# Mutating a nanobody against a YbgC/FadM thioesterase

The target is a YbgC/FadM family acyl-CoA thioesterase from Pseudomonadota.

Target sequence: MNELKKEPFVWQLRVYFEDTDAGGVVYHSRYLNFFERARTEMLRAMGVSQTELREKHNLIWVVLDMNVKFRKAARLDDELLVDADLLWVKGVRQGFRQKMTRISDGATVAEAELSAVMLHADSLKPARMPDWIKAELLQNAE

Starting nanobody, numbered sequentially rather than by an antibody scheme: QVQLQESGGGLVQAGGSLRLSCAASGSSGGFEMMGWYRQAPGKQREFVAISYRGQLFYAGSVKGRFTISRDNAKNTVYLQMNSLEPEDTAVYYCNVRLRYPSYWGQGTQVTVSA

Predicted starting complex, target first:
């Protein structure tokens, strides 16, 4: 009866030299890769890799749009905490919010809101999110 | 307006223990992050431990010796410091974040004598 709520998903990563420009500051496109890593690891934490999603479930997950706010520059060797939260599910589309926090000072480095869709991997036609994935992503039942 | 009240610092001999507390007021709660940072004389402030959305993270130098915990009902974060070493001597700062703005405490001195 007393099952605990799932914790929000958080992924930790380090800024490597490859992520920075000559001045040691993370290039803005790399933030998108950091957000993607977190979403990928969130799926893996649910027990499914991107490969398994495609091969076992005939699904791929595609971002449709993303709004990113760059708040503070991240630098070489910074450690970042990147979360991913499901905001809504509407038909075949889903909305996510992600925040990126630098460990060294607790600062919000970047934020994103995005929409995504699942597609059937073979046909590339829109697919509904499986109920078990949706259940795993929803932290609080309403 | 968030206000932070730190306590628990002091002088202790190497091998000893201290427990720091930081109570946050001026908000009904909902802090995503509560944590501890420290600054030794002549050094930059460094990360010690944080609780971020229910997950705990530690600096390598304190892992296994320090434990962060929080009481959400009291909006309070704790740092239990065991097996203290002289290099742990620093001013310890509380840092909390609601959603975007973060707040820093005034600091509490921890001194570990050989």
């Amino acid at each position: 009866m007393n099952e605990l709520k799932k914790e929000p998903f958080v992924w930790q990563l380090r800024v490597y030299f490859e992520d920075t420009d000559a001045g040691g500051v993370v290039y803005h496109s790399r933030y998108l890769n950091f957000f993607e890593r977190a979403r990928t690891e969130m799926l893996r934490a649910m027990g499914v890799s991107q490969t398994e999603l495609r091969e076992k479930h005939n699904l791929i997950w595609v971002v449709l749009d993303m709004n990113v706010k760059f708040r503070k520059a991240a630098r070489l060797d910074d450690e970042l905490l990147v979360d991913a939260d499901l905001l809504w599910v509407k038909g075949v589309r889903q909305g996510f919010r992600q925040k990126m926090t630098r460990i060294s000072d607790g600062a919000t480095v970047a934020e994103a809101e995005l929409s995504a869709v699942m597609l059937h991997a073979d046909s590339l036609k829109p697919a509904r999110m499986p109920d078990w994935i949706k259940a795993e992503l929803l932290q609080n039942a309403e | 307006q968030v206000q932070l009240q730190e306590s628990g610092g002091g002088l202790v001999q190497a091998g000893g223990s201290l427990r720091l507390s930081c109570a946050a007021s001026g908000s009904s709660g909902g802090f995503e992050m509560m944590g501890w940072y420290r600054q030794a004389p002549g050094k930059q402030r460094e990360f010690v431990a944080i609780s971020y959305r229910g997950q705990l993270f530690y600096a390598g130098s304190v892992k296994g010796r320090f434990t962060i915990s929080r009481d959400n009902a009291k909006n309070t974060v704790y740092l239990q410091m065991n097996s203290l070493e002289p290099e742990d001597t620093a001013v310890y700062y509380c840092n909390v974040r609601l959603r975007y703005p973060s707040y820093w405490g005034q600091g509490t001195q921890v001194t570990v004598s050989a």

All structures and binding changes here come from a model's prediction of each variant's interface, not from measurement.

## 1. E32R + R53F

With E32R + R53F, predicted affinity fell sharply from the starting baseline. The binder's E32 (CDR1) had formed a salt bridge with target K99, and its R53 (CDR2) had paired with target D83 and D85. Neither replacement could keep those pairings, but the model found no reliable placement for the variant, so the cause remained uncertain.

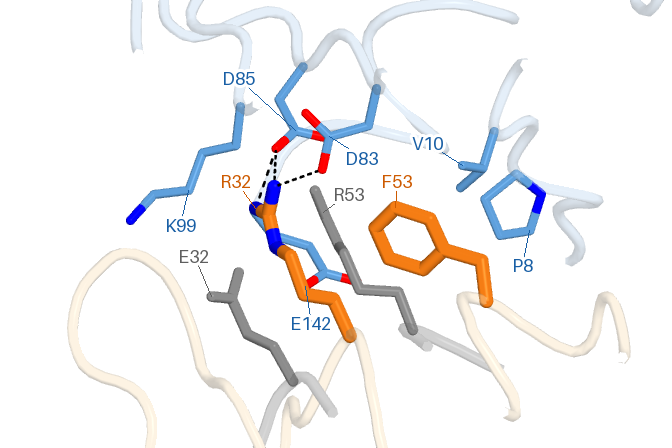
R53F and E32R near target P8, D83, D85 and K99, with old side chains gray, new ones orange and target residues blue. The close-ups each come from a single predicted structure, whose polar contacts are dashed; a bond that most other predictions lack is treated as absent in the text.

## 2. R53L + F57W

R53L + F57W scored far below the baseline. Leucine gave up the salt bridges and lay against target P8, V10 and D83, while tryptophan, also in CDR2, kept phenylalanine's contacts with target Q12 and L81. A nonpolar group against an aspartate may have been costly, as may the bulkier ring.

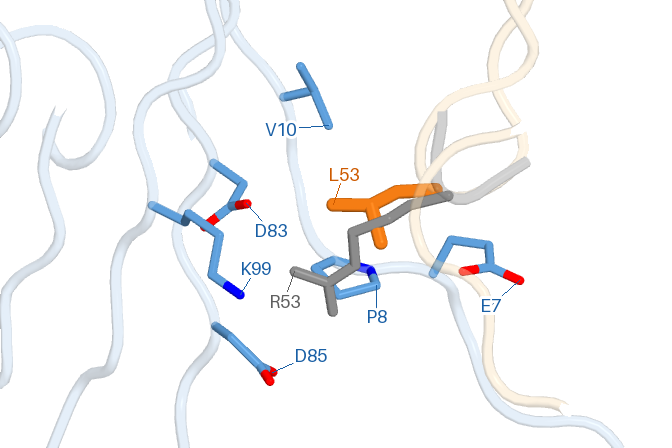
R53L beside target P8, V10, D83 and D85.

## 3. R53Y

R53Y alone was predicted to boost binding and became the baseline. Tyrosine rested against target E7 and P8, and the binder's neighboring Y52 gained packing with target D83. The arginine's salt bridges were evidently dispensable. Proline offers a good surface for an aromatic ring, and removing a positive charge near target K99 may also have helped.

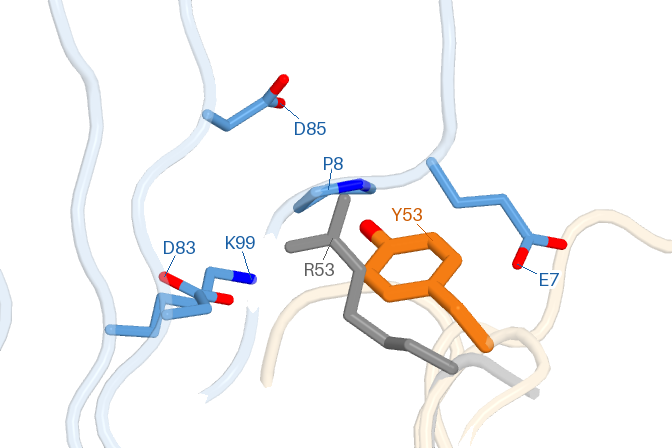
R53Y with target E7, P8, D83, D85 and K99.

## 4. E32D + R97N

Predicted affinity rose with E32D + R97N, and both mutations were carried forward. The shorter aspartate kept the salt bridge to target K99. In CDR3, the binder's R97 had hydrogen-bonded to target T101 and T108 but sat close to that same positive lysine. Asparagine instead hydrogen-bonded to target K99, T108 and the G106 backbone. Trading repulsion for a hydrogen bond plausibly helped, although the two mutations were not separated.

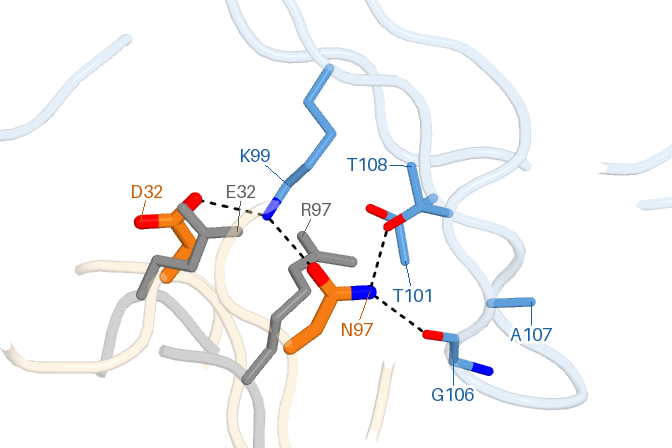
R97N and E32D near target K99, T101, G106 and T108.

## 5. M33T + Y52F + Y100D

M33T + Y52F + Y100D brought a large predicted loss. In the baseline, the binder's M33 (CDR1) had touched target G106, its Y52 had hydrogen-bonded to target D83, and its Y100 (CDR3) had covered target R71 and T108. The mutations removed the hydroxyl at 52 and shrank the other side chains. With no dependable model of the complex, their effects could not be traced.

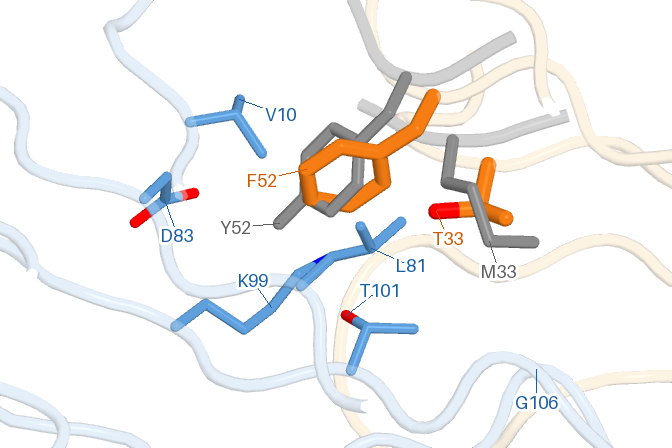
Y52F and M33T near target V10, L81, D83 and G106.

## 6. I50T + Y53N + G54K

The CDR2 variant I50T + Y53N + G54K scored below the baseline. Isoleucine had packed against target L81 and I103, whereas threonine only grazed L81. Asparagine kept target P8 but lost E7. Lysine touched that glutamate without forming a salt bridge or keeping glycine's backbone hydrogen bond to it. Thinner packing was a possible cause.

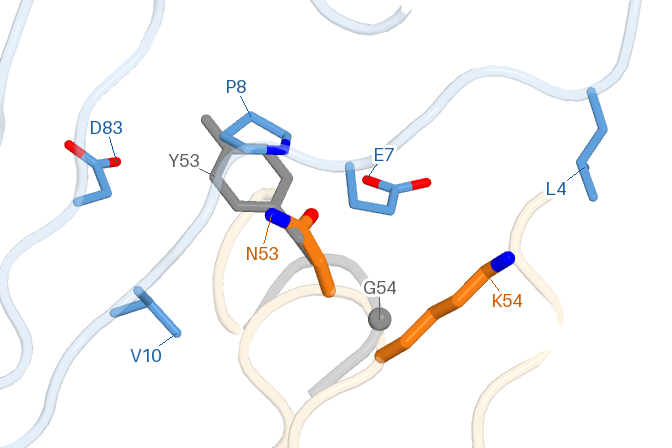
Y53N and G54K near target E7, P8 and V10.

## 7. Y53I + Q55I + R99Y

Predicted affinity dropped steeply with Y53I + Q55I + R99Y. Both CDR2 isoleucines met target V10, and position 53 lost target E7. In CDR3, tyrosine kept the arginine's packing against target R97 and E111 but could not reproduce its salt bridge to E111. The binder's I50 also lost its packing, leaving several possible causes.

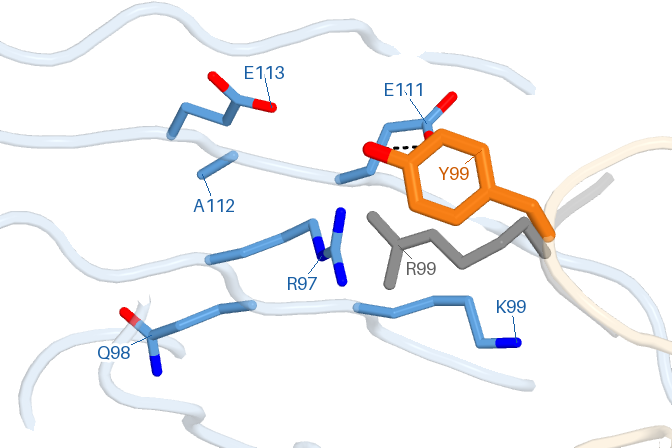
R99Y beside target R97, K99 and E111.

## 8. G29E + M33L + Y100P

G29E + M33L + Y100P was predicted to diminish binding. Position 29 in CDR1 made no lasting contact as either residue. Leucine only brushed target T101 and G106, where methionine had packed against G106, and proline retained target T108 but lost R71. The loss may have reflected looser packing at either site.

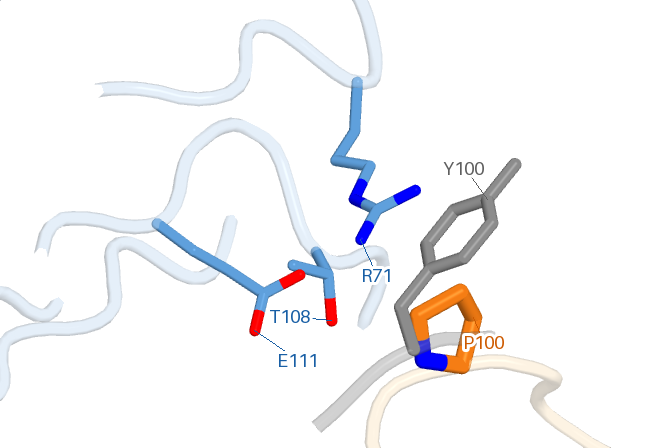
Y100P with target R71, T108 and E111.

## 9. Q55M + R99Q + Y100Q

Q55M + R99Q + Y100Q scored well below the baseline. Methionine made fuller contact with target V10. Glutamine at 99 kept the backbone hydrogen bond to target T108 but lost R97 and E111, while glutamine at 100 hydrogen-bonded to target R71 and left T108. The new contacts apparently did not make up for what CDR3 gave up.

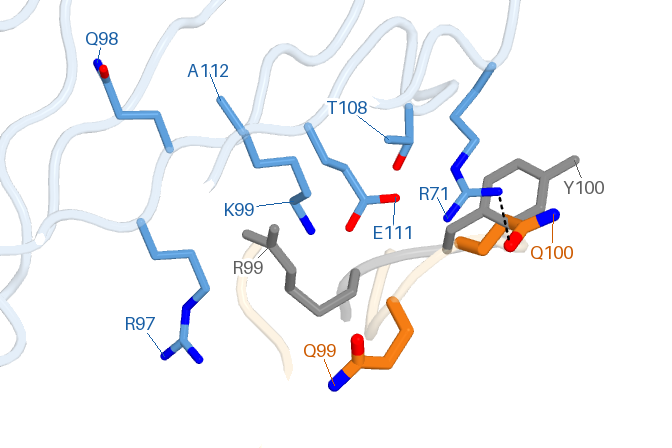
R99Q and Y100Q near target R71, R97, T108 and E111.

## 10. F57Q

On its own, F57Q caused a large predicted loss. Phenylalanine had lain against target Q12 and L81. Glutamine hydrogen-bonded to Q12 and touched target I103, but left L81. The binder's I50 also lost L81, and its framework W104 lost target D105. Covering the hydrophobic leucine seemed to matter more than gaining a polar contact.

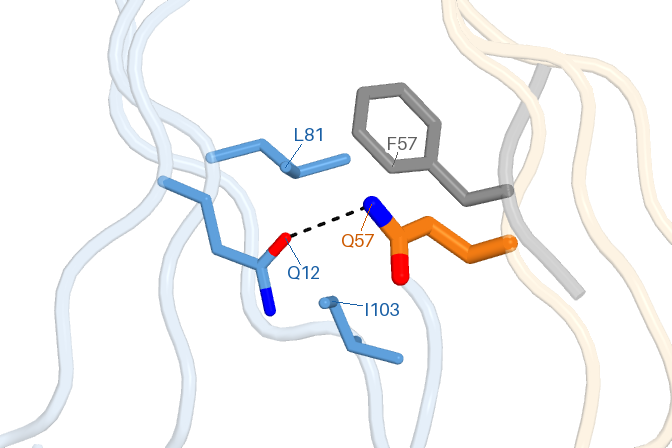
F57Q with target Q12, L81 and I103.

## 11. D32E + N97A

With D32E + N97A, predicted affinity fell heavily. Glutamate kept the salt bridge to target K99 but not the packing against it. Alanine, which has no polar side-chain group, lost the hydrogen bonds to target K99, T108 and G106. Since an earlier baseline had tolerated glutamate at 32, alanine was the likelier cause, though it was not tested alone.

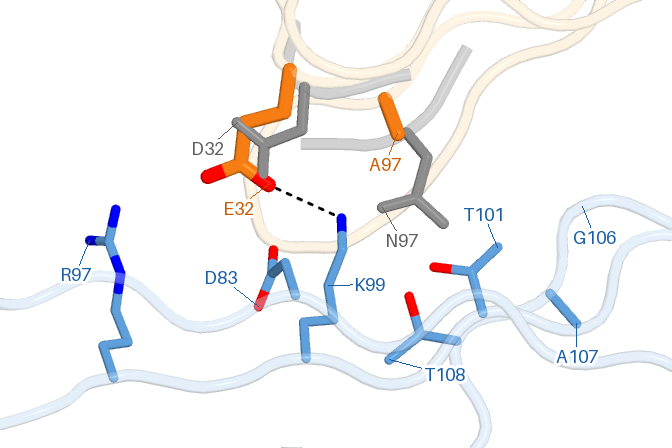
N97A and D32E near target D83, K99, G106 and T108.

## 12. F57S

F57S scored below the baseline. Serine made only glancing contact with target Q12 and I103 and, like glutamine, failed to cover L81. This again suggested a need for the ring. The contacts did not explain why serine cost less than glutamine.

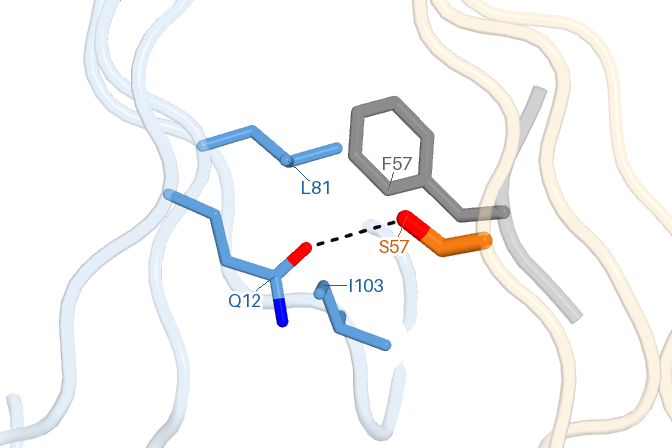
F57S with target Q12, L81 and I103.

## 13. N97G + R99E

N97G + R99E was predicted to diminish binding greatly. Neither new residue held a stable contact, so CDR3 lost the hydrogen bonds at 97 and the interactions with target R97, T108 and E111 at 99. Glycine may have loosened the loop, and glutamate may have been repelled by target E111.

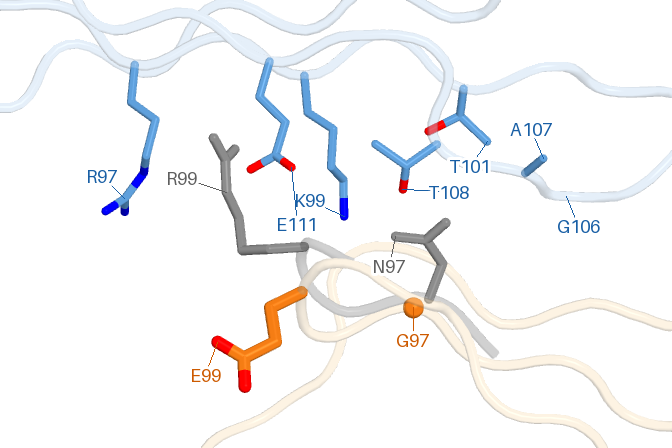
R99E and N97G near target R97, K99, T108 and E111.

## 14. Y100V + S102D

A predicted loss followed Y100V + S102D. Valine only skimmed target R71, T108 and E111, where tyrosine had packed against the first two. At CDR3 position 102, serine had lightly touched target G106 and A107, and aspartate just grazed G106. Losing the broad aromatic surface was a plausible cause, but the added charge could not be excluded.

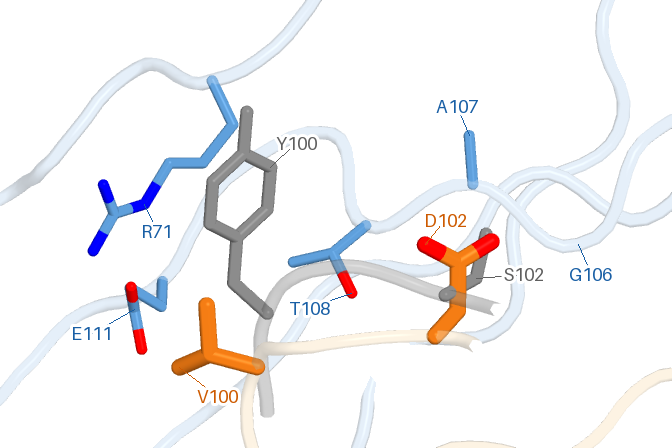
Y100V and S102D near target R71, G106, A107 and T108.

## 15. Y53I

Alone, Y53I lowered predicted affinity sharply. Isoleucine left target E7 and P8 for V10 and D83, much as leucine had shifted toward those residues in variant 2. Hydrophobicity by itself therefore seemed insufficient here. This mutation could also have accounted for much of the loss in variant 7.

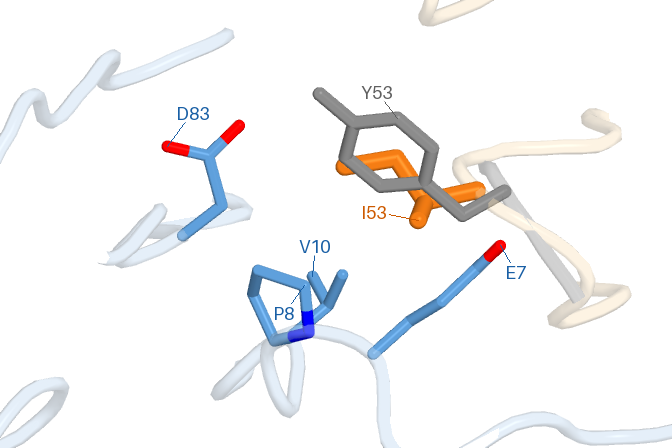
Y53I with target E7, P8, V10 and D83.

## 16. Y52G + Y53R

Y52G + Y53R scored far below the baseline. Glycine removed a ring that had spanned target V10, L81 and D83, while arginine replaced the tyrosine lying against target E7 and P8. The complex could not be modelled with confidence. Because the starting design had docked with R53, the missing Y52 was the stronger suspect.

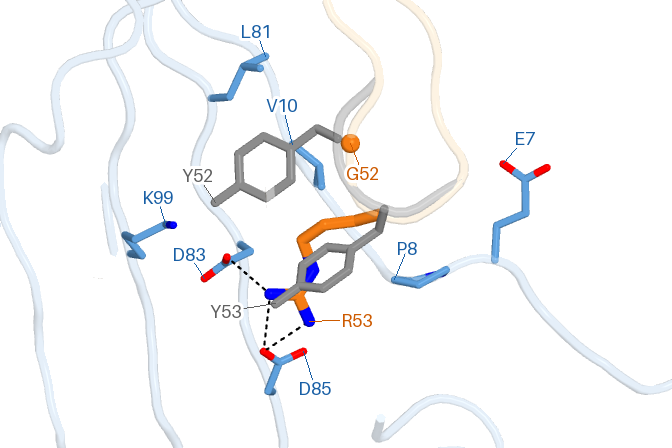
Y53R and Y52G near target E7, P8, V10, L81 and D83.

## 17. G30S + R99G + P101R

G30S + R99G + P101R left predicted affinity about level, and the baseline stayed. Positions 30 (CDR1) and 101 (CDR3) had no persistent contact before or after. Glycine lost the salt bridge to target E111, but its backbone hydrogen-bonded to target K99, and the backbone of the binder's Y100 took over the bond to target T108. The salt bridge thus appeared nonessential, at least in this combination.

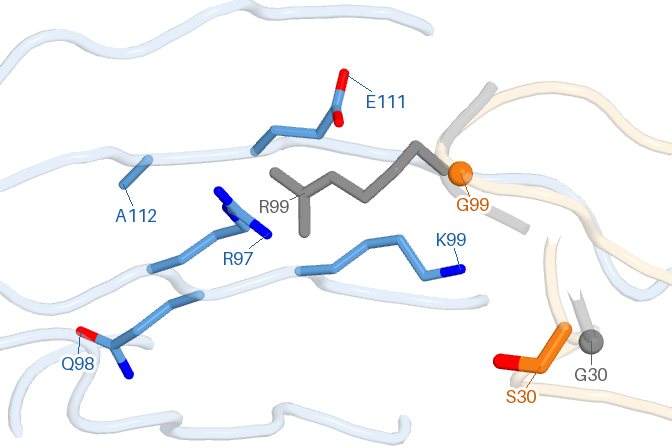
R99G and G30S, with target R97, K99 and E111.

## 18. G54S + F57Y + S102N

G54S + F57Y + S102N gave a predicted gain and became the baseline. Serine kept the backbone hydrogen bond to target E7 and added another through its side chain. Tyrosine preserved the aromatic packing on target Q12 and L81. Asparagine turned a light touch into packing against target G106 and A107, with hydrogen bonds to the D105 and G106 backbone. Adding polar contacts while keeping the ring probably helped, but no single mutation could be credited.

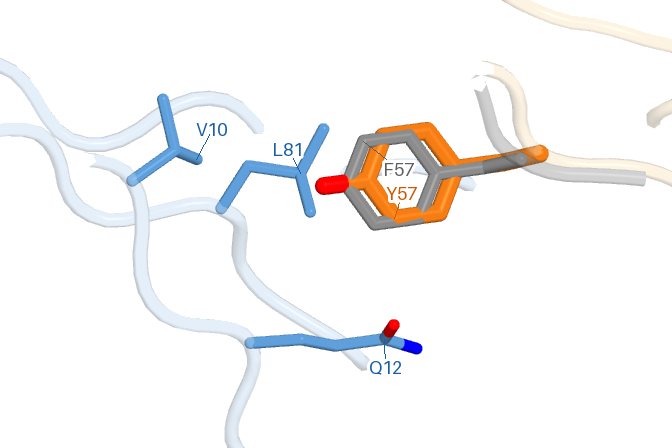
F57Y with target V10, Q12 and L81.

## The resulting design

Variant 18 was the best overall. It carried E32D + R53Y + G54S + F57Y + R97N + S102N and scored far above the start, with a confidently predicted interface.

Final sequence: QVQLQESGGGLVQAGGSLRLSCAASGSSGGFDMMGWYRQAPGKQREFVAISYYSQLYYAGSVKGRFTISRDNAKNTVYLQMNSLEPEDTAVYYCNVNLRYPNYWGQGTQVTVSA

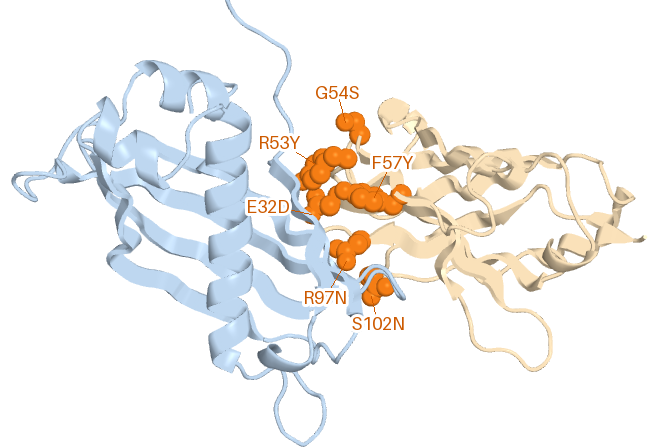
The whole final complex, with the target pale blue, the binder pale orange and side chains that differ from the start as orange spheres.

## What the target wants from a binder

The predictions favored aromatic side chains in CDR2: tyrosine at 53 against target E7 and P8, and phenylalanine or tyrosine at 57 over target Q12 and L81. Single mutations supported these two positions most directly. Combined mutations also suggested keeping the binder's Y52 across target V10, L81 and D83, and its Y100 against target R71 and T108.

Elsewhere, the favored designs used short polar residues: aspartate at 32 and asparagine at 97 for target K99, serine at 54 for target E7, and asparagine at 102 for the backbone of target D105 and G106. The binder's M33 and I50, together with the unmutated framework residues Y37, F47 and W104, held the target's I103–G106 loop. Binder position 99 appeared able to do without its salt bridge when CDR3 kept backbone hydrogen bonds to both target K99 and T108.

The predictions argued against isoleucine at 53 and glutamine or serine at 57. Less directly, they disfavored leucine at 53, removing the ring at 52 or 100, and alanine or glycine at 97.